The target was a predicted transcriptional regulator from Lawsonia intracellularis, possibly a single domain of it. Its binding site comprised helical surfaces and adjoining loops, and the binder was a nanobody of 117 residues.

Target sequence: MKKFHSTQFGVMLRTLRQQRGLSQQTLAEFADVERNYIYYLEKGLSDPTLGVLIGLANGLGLNFSEFAEKIETVISIRKL

Starting nanobody: EVQLVESGGGLVQPGGSLRLSCVGSGRNYDARISGWYRQAPGQEPEFLARIRWSGDTRYADSVKGRFTISRDLAKSTVYLQMDYLKPEDTAVYYCNALLRGLPKLAWGQGTQVTVSS

The two are predicted to dock like this:
């Protein structure tokens, strides 16, 4: 099931990955997740678990707090 | 600018061992993740191992039990200890790193490893 916040997270994840010059495969390798799962996350087709979020932060070279700030920017959403 | 330089490659007999080094340089060297890849002629690059800032490691199944990634933070160096080497391990070995504050993945130039009688 695809939800609005999953779509926004997916776009953010793809942007952060591409900015770092990481392929989906390389990010998956660094984050210790399946490559297909990165694909599904970027397409907004899955919600990440906490463990996956931690792995993604490390794979992107971010402290978890830095990653959480970026997530908040795109999904917590002050629609104001 | 950050540069990564691999060393320790060479010619070794089957069953032998080598230790590769990846030395990072630059004023702001702070590797959040470091990894090792290899590429044989005509092949796509193959993931071997990575180590996170926390010390956590991950290995490709093809090298698990034979290769060990480690680091010396004081020397800005990441190592790949390679044991029980086989002819199919022959390749150019590359290190990479994702640095805090420099968002792009940095790659070394590579070091040749040849496993042959």
């Amino acid at each position: 099931m695809k939800k609005f916040h999953s779509t926004q997270f997916g776009v953010m994840l793809r942007t952060l990955r591409q900015q770092r010059g990481l392929s989906q495969q390389t990010l998956a390798e660094f984050a210790d997740v399946e490559r297909n799962y990165i694909y599904y996350l970027e397409k907004g087709l899955s919600d990440p678990t906490l463990g996956v979020l931690i792995g993604l932060a490390n794979g992107l070279g971010l402290n978890f707090s830095e990653f959480a700030e970026k997530i908040e920017t795109v999904i917590s959403i002050r629609k104001l | 600018e950050v540069q990564l330089v691999e060393s320790g490659g060479g010619l070794v007999q089957p069953g032998g061992s080598l230790r590769l080094s990846c030395v990072g340089s630059g004023r702001n060297y702070d590797a959040r993740i470091s990894g090792w890849y290899r590429q044989a002629p005509g092949q796509e690059p193959e993931f071997l191992a990575r180590i996170r800032w926390s010390g956590d490691t991950r290995y490709a199944d093809s090298v698990k039990g034979r290769f060990t990634i480690s680091r010396d933070l004081a020397k800005s160096t990441v190592y790949l200890q390679m044991d029980y080497l086989k002819p199919e391990d022959t390749a150019v070995y590359y290190c990479n790193a994702l640095l805090r504050g420099l968002p792009k993945l940095a790659w070394g130039q590579g070091t040749q490893v040849t496993v042959s009688s």

The site included two stretches of the target, Gln19 to Val33 and Asn58 to Asn63. Numbering is sequential along each chain and follows no antibody scheme. All structures and binding changes were computed, and none was confirmed by measurement. Each candidate was made from and compared with the working design, the best so far, and mutations were kept only where stated.

## Candidate 1

Isoleucine 33 in CDR1, which lay against target Phe30 and Gly59, was mutated to aspartate. The mutation was predicted to worsen binding greatly. No reliable pose emerged, probably because burying a charge against an aromatic ring is costly.

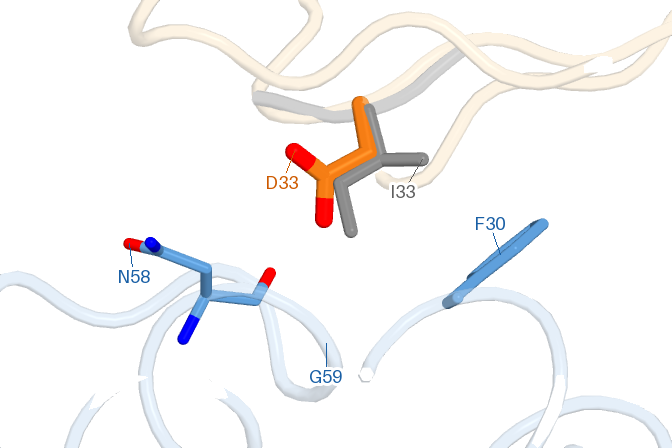
Isoleucine 33 to aspartate, overlaid on the earlier pose, with the old side chain gray, the new orange, and target Phe30, Asn58 and Gly59 blue. Here and below, any dashes link polar atoms that lie close in one sampled model; the text follows the consensus of the predictions, so the two can differ.

## Candidate 2

Proline 103 to isoleucine was combined with leucine 105 to phenylalanine in CDR3. The proline grazed target Gln19 and Arg20, while the leucine touched target Leu22 and Phe30 and shared a backbone hydrogen bond with Arg20. The binder bearing both was expected to bind far worse than the working design. It could not be placed with confidence, and the pairing obscured which mutation was responsible.

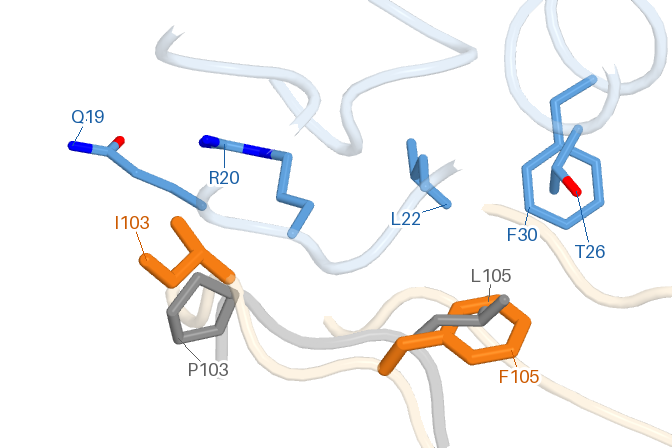
Proline 103 to isoleucine and leucine 105 to phenylalanine, overlaid near target Arg20, Leu22 and Phe30.

## Candidate 3

Arginine 52 in CDR2, which rested on target Asn58, was mutated to isoleucine. The predicted effect was a stronger interaction, and the mutation was kept. Ile52 still touched Asn58, while binder Tyr37 gained contact with target Phe30 and binder Ile33 lost target Gly59. A compact, uncharged side chain may have let the binder settle more favorably.

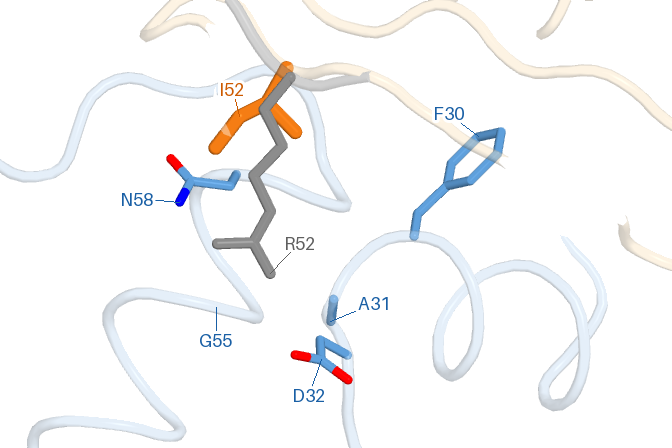
Arginine 52 to isoleucine, near target Phe30 and Asn58.

## Candidate 4

Arginine 32 to tyrosine and isoleucine 33 to methionine altered CDR1 residues that touched target Gly61 and Phe30, respectively. The pair greatly worsened computed binding. Both contacts persisted and Met33 also reached target Gly59, so the contacts did not explain the loss.

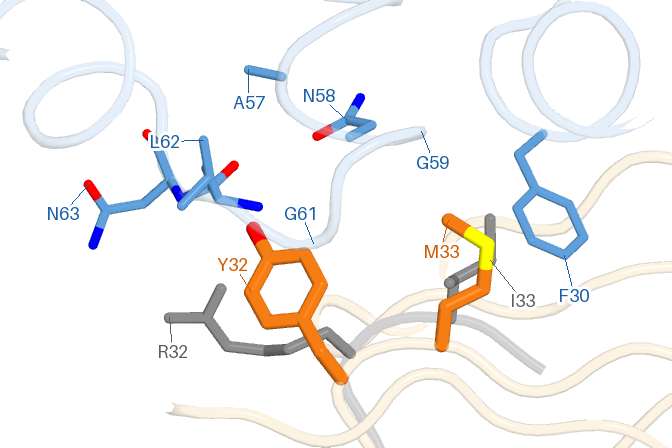
Arginine 32 to tyrosine and isoleucine 33 to methionine, near target Phe30, Gly59 and Gly61.

## Candidate 5

Arginine 58 in CDR2 was mutated to tyrosine. It had lain against target Glu29 and Asp32, hydrogen bonding to the backbone of the first and forming a salt bridge with the second. This binder was predicted to hold the target far less well than the working design. No dependable pose was found, plausibly because a neutral ring cannot replace the charge pair.

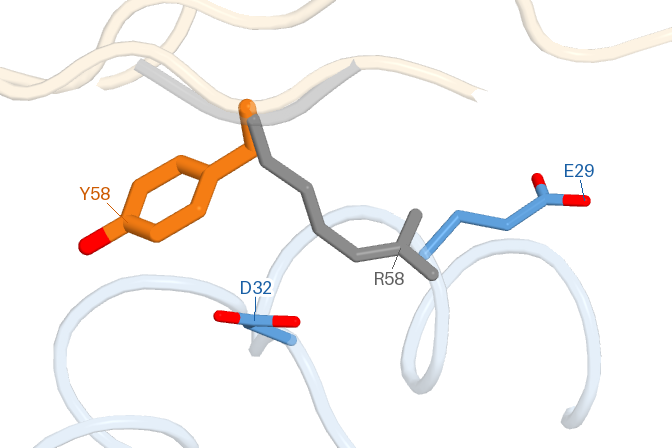
Arginine 58 to tyrosine, overlaid near target Glu29 and Asp32.

## Candidate 6

Arginine 58 to glutamine replaced the same partner of target Glu29 and Asp32. The modelled result was a much weaker interaction. The pose was again unresolved, suggesting that hydrogen bonding capacity without positive charge was insufficient.

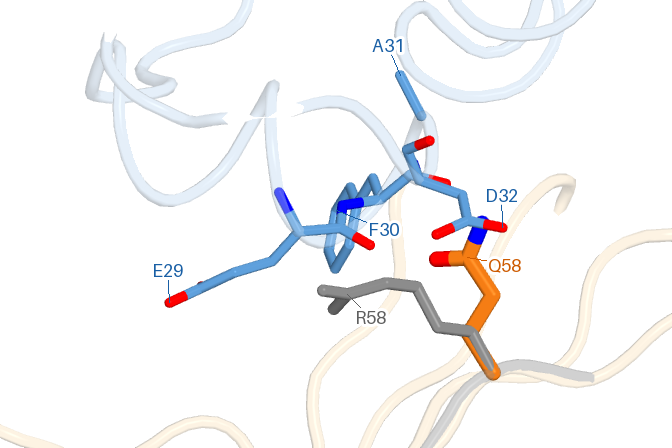
Arginine 58 to glutamine, overlaid near target Glu29 and Asp32.

## Candidate 7

Lysine 104 in CDR3, which only brushed target Gln19 and Arg20, was mutated to methionine. The mutation left predicted binding about the same. Met104 lay against target Arg20 and Gly21, contacts that apparently added little.

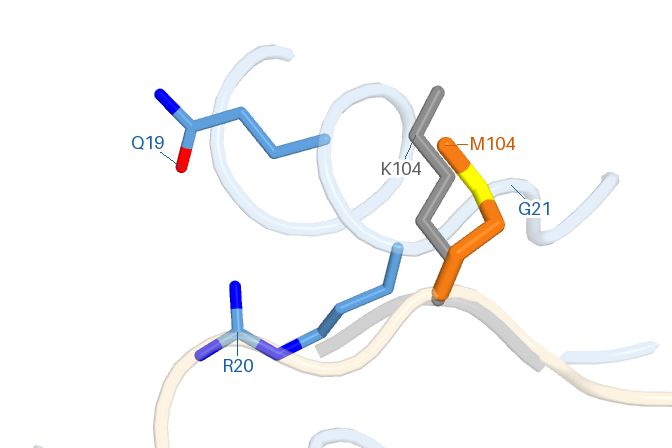
Lysine 104 to methionine, near target Gln19, Arg20 and Gly21.

## Candidate 8

Isoleucine 33 to leucine accompanied leucine 98 to glutamine. Ile33 had touched target Phe30, and Leu98 in CDR3 had touched target Arg20, Leu22, Phe30 and Leu60. The resulting binder was expected to bind worse than the working design. Leu33 retained its contact, but Gln98 kept only Leu60. A polar amide may have suited this largely hydrophobic patch poorly, although neither mutation was tested alone.

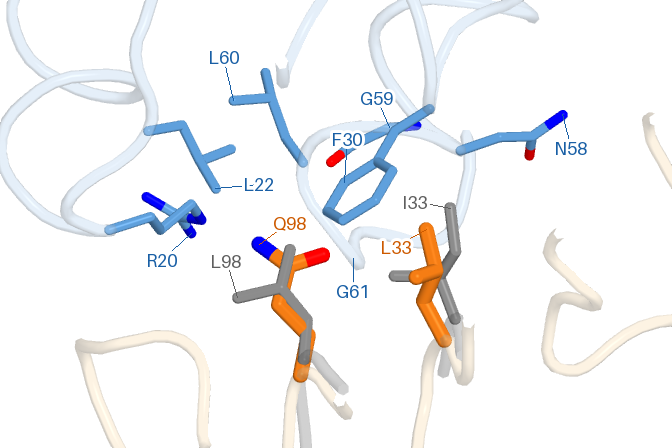
Isoleucine 33 to leucine and leucine 98 to glutamine, near target Leu22, Phe30 and Leu60.

## Candidate 9

Leucine 98 to isoleucine reshaped the side chain facing target Arg20, Leu22, Phe30 and Leu60. The computed interaction was essentially unchanged. Ile98 kept Arg20 and Leu22, while binder Arg32 gained a salt bridge to target Glu66 and binder Trp53 met target Asn63. These gains may have offset the lost packing.

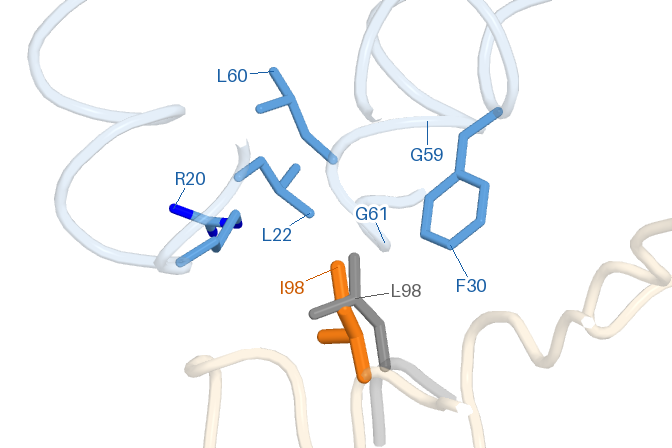
Leucine 98 to isoleucine, near target Arg20, Leu22, Phe30 and Leu60.

## Candidate 10

Arginine 32, which lay against target Gly61, was mutated to tryptophan. The mutation was predicted to worsen binding. Trp32 touched target Gly61, Leu62 and Asn63 and hydrogen bonded to the backbone of Asn58, added contacts that left the decline unexplained.

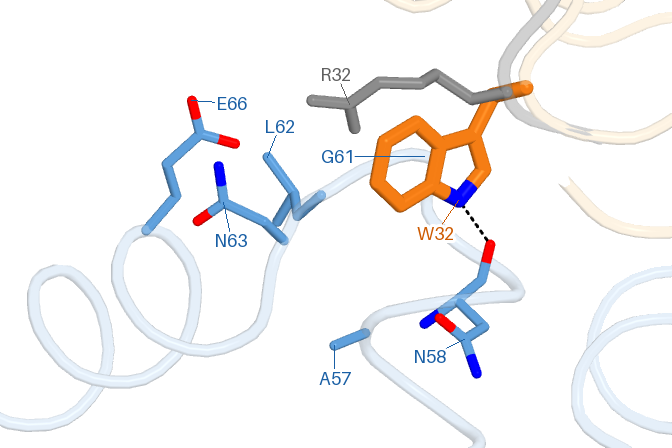
Arginine 32 to tryptophan, near target Asn58, Gly61 and Asn63.

## Candidate 11

Arginine 32 to asparagine was paired with lysine 104 to threonine. The arginine had touched target Gly61, and the lysine had skimmed target Gln19 and Arg20. This binder was modelled as binding less well than the working design. Asn32 stayed on Gly61 and hydrogen bonded to its backbone, and Thr104 met Arg20. Losing the arginine's charge near target Glu66 may have mattered, but that effect was not isolated.

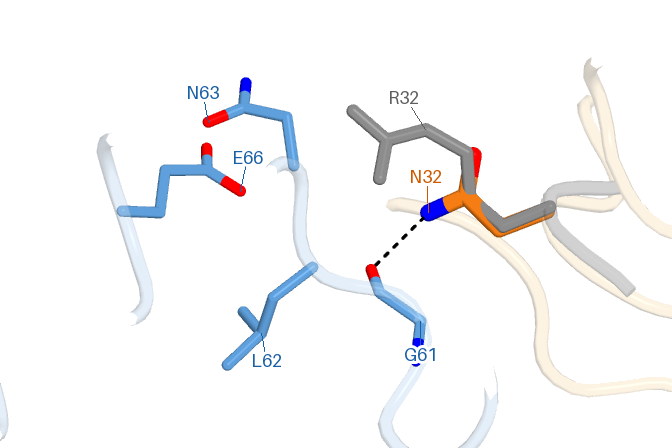
Arginine 32 to asparagine, near target Gly61, Asn63 and Glu66.

## Candidate 12

Isoleucine 33 to valine and arginine 58 to lysine shortened two side chains, the first touching target Phe30 and the second target Glu29 and Asp32. Together they strengthened the predicted interaction, and both were carried forward. Val33 remained on Phe30, and Lys58 preserved the salt bridge to Asp32 but lost Glu29. The essential chemistry apparently survived, though the contacts neither explained the gain nor assigned it to one mutation.

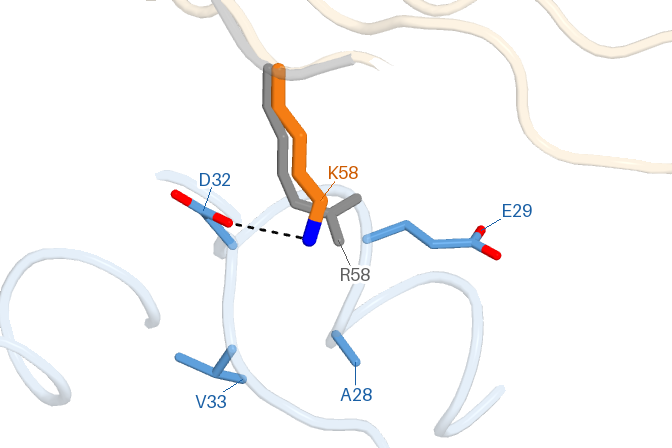
Arginine 58 to lysine, near target Glu29 and Asp32.

## Candidate 13

Valine 33 to phenylalanine was combined with leucine 105 to valine. Both original residues touched target Phe30, and Leu105 also engaged target Leu22 and the Arg20 backbone. The pair was predicted to worsen binding sharply. No reliable placement was obtained, perhaps reflecting crowding at position 33, lost reach at position 105, or both.

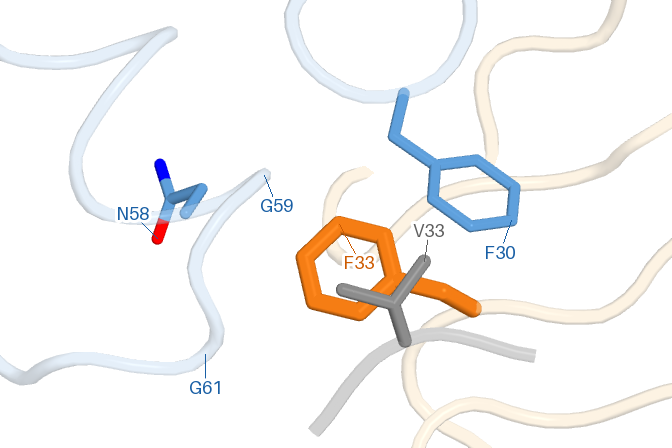
Valine 33 to phenylalanine, near target Phe30 and Gly59.

## Candidate 14

Isoleucine 52, in contact with target Asn58, was mutated to leucine. The binder bearing it was expected to bind about as well as the working design. Leu52 kept the contact, suggesting that the exact branching mattered little.

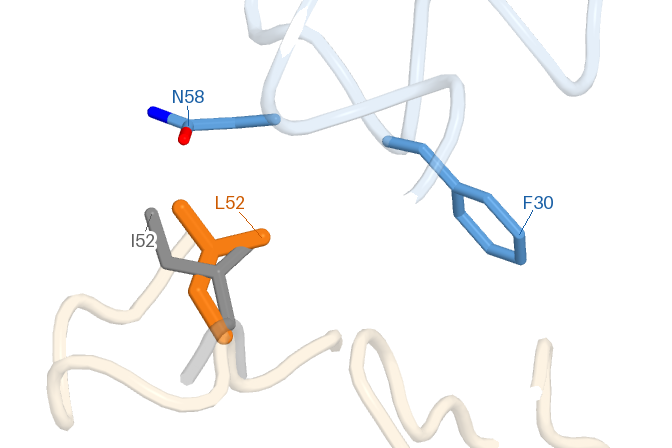
Isoleucine 52 to leucine, near target Phe30 and Asn58.

## Candidate 15

Leucine 102 to glutamate accompanied lysine 104 to methionine in CDR3. The leucine had no persistent target contact, and the lysine now rested on target Arg20. The modelled interaction stayed about level. Glu102 likewise found no partner and Met104 retained Arg20, consistent with a tolerant edge of the interface.

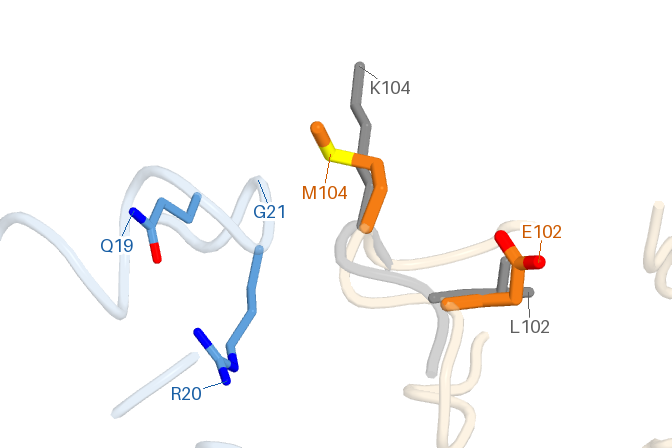
Leucine 102 to glutamate and lysine 104 to methionine, with target Gln19, Arg20 and Gly21.

## Candidate 16

Asparagine 96 in CDR3, which grazed target Phe30, was mutated to glutamate. The mutation greatly worsened predicted binding. Glu96 made no lasting target contact. So small a contact change did not explain the result, but a charge beside the hydrophobic patch may have been costly to desolvate.

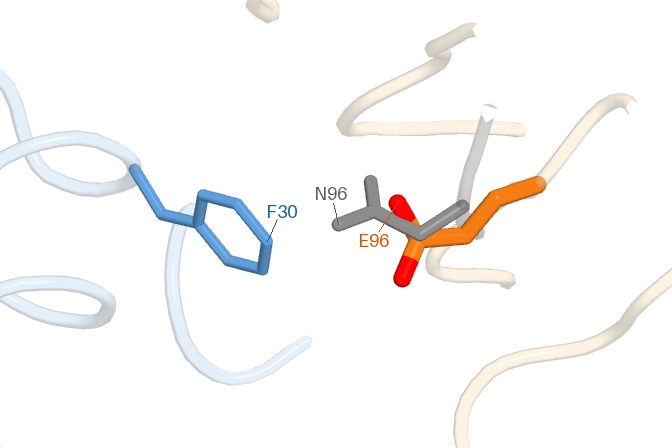
Asparagine 96 to glutamate, near target Phe30.

## Candidate 17

Leucine 105, which engaged target Leu22, Phe30 and the Arg20 backbone, was mutated to phenylalanine alone. This binder was predicted to bind far worse than the working design. Its pose was unresolved, probably because the ring was too bulky. This mutation could therefore have sufficed to cause the loss in candidate 2.

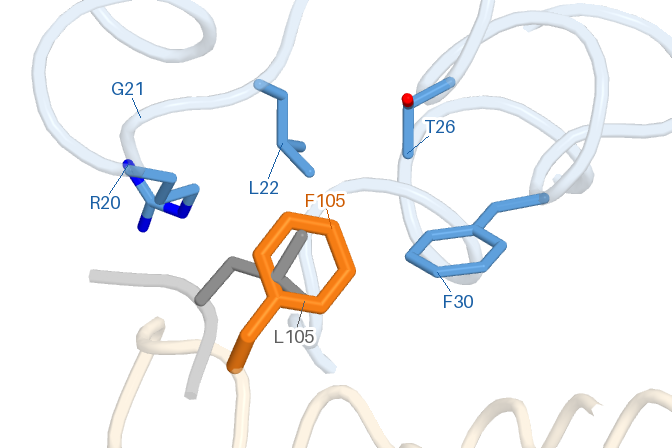
Leucine 105 to phenylalanine, near target Arg20, Leu22 and Phe30.

## Candidate 18

Arginine 50 in CDR2, which lay against target Phe30 and hydrogen bonded to its backbone, was mutated to histidine. The computed effect was a much weaker interaction. The binder could not be placed reliably, and histidine was likely too short to fill both roles.

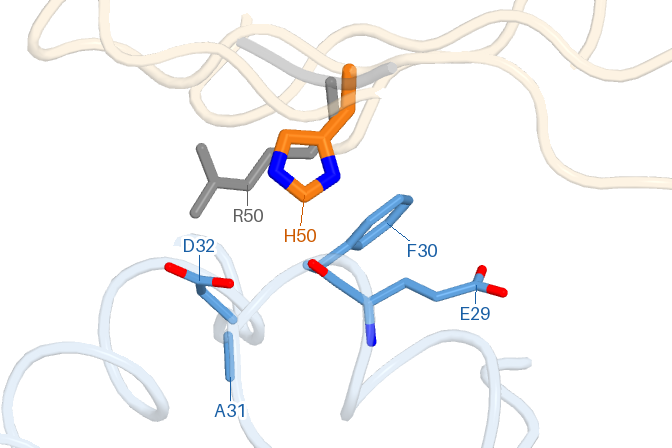
Arginine 50 to histidine, near target Glu29, Phe30 and Asp32.

## Candidate 19

Proline 103, in marginal contact with target Gln19 and Arg20, was mutated to glutamate. The mutation left predicted binding about the same. Glu103 only brushed Arg20 and formed no salt bridge, so it probably contributed little.

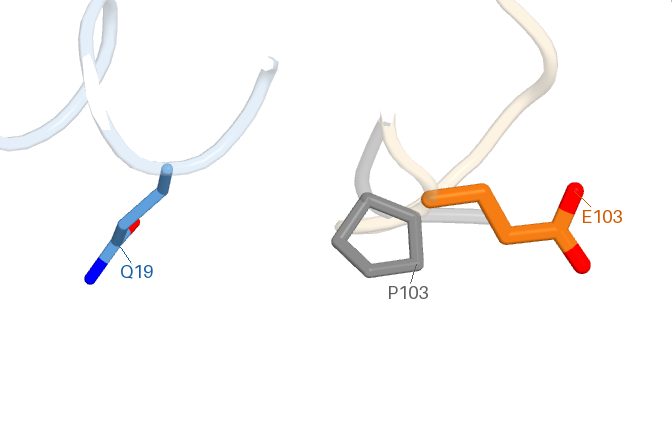
Proline 103 to glutamate, near target Gln19.

## Overall result

The best design was candidate 12, which carried isoleucine 33 to valine, arginine 52 to isoleucine and arginine 58 to lysine. It was predicted to bind far better than the starting nanobody, and its interface was modelled with moderate confidence.

Final nanobody: EVQLVESGGGLVQPGGSLRLSCVGSGRNYDARVSGWYRQAPGQEPEFLARIIWSGDTKYADSVKGRFTISRDLAKSTVYLQMDYLKPEDTAVYYCNALLRGLPKLAWGQGTQVTVSS

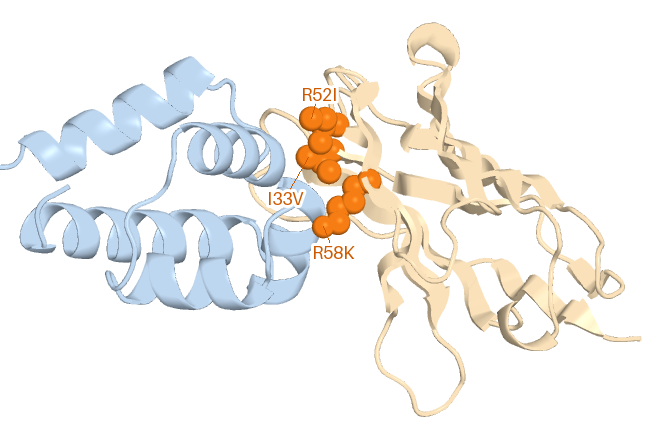
The final complex, with the target pale blue, the binder pale orange and the mutated side chains as orange spheres.

The predictions favored modestly sized aliphatic side chains around target Phe30, Leu22 and Leu60: valine at binder position 33, leucine or isoleucine at 98, and leucine at 105. They also favored isoleucine or leucine at 52 against target Asn58, a positive charge at 58 opposite target Asp32, arginine at 50 against target Phe30, and arginine at 32 beside target Gly61 and Asn63. Binder framework residues Tyr37 and Phe47 contacted target Glu29 but were never varied.

Binder positions 102 to 104 tolerated several substitutions without predicted benefit. The changes to avoid, according to the predictions, were acidic residues at 33 or 96, neutral residues at 58, histidine at 50, and large aromatic rings at 32 or 105.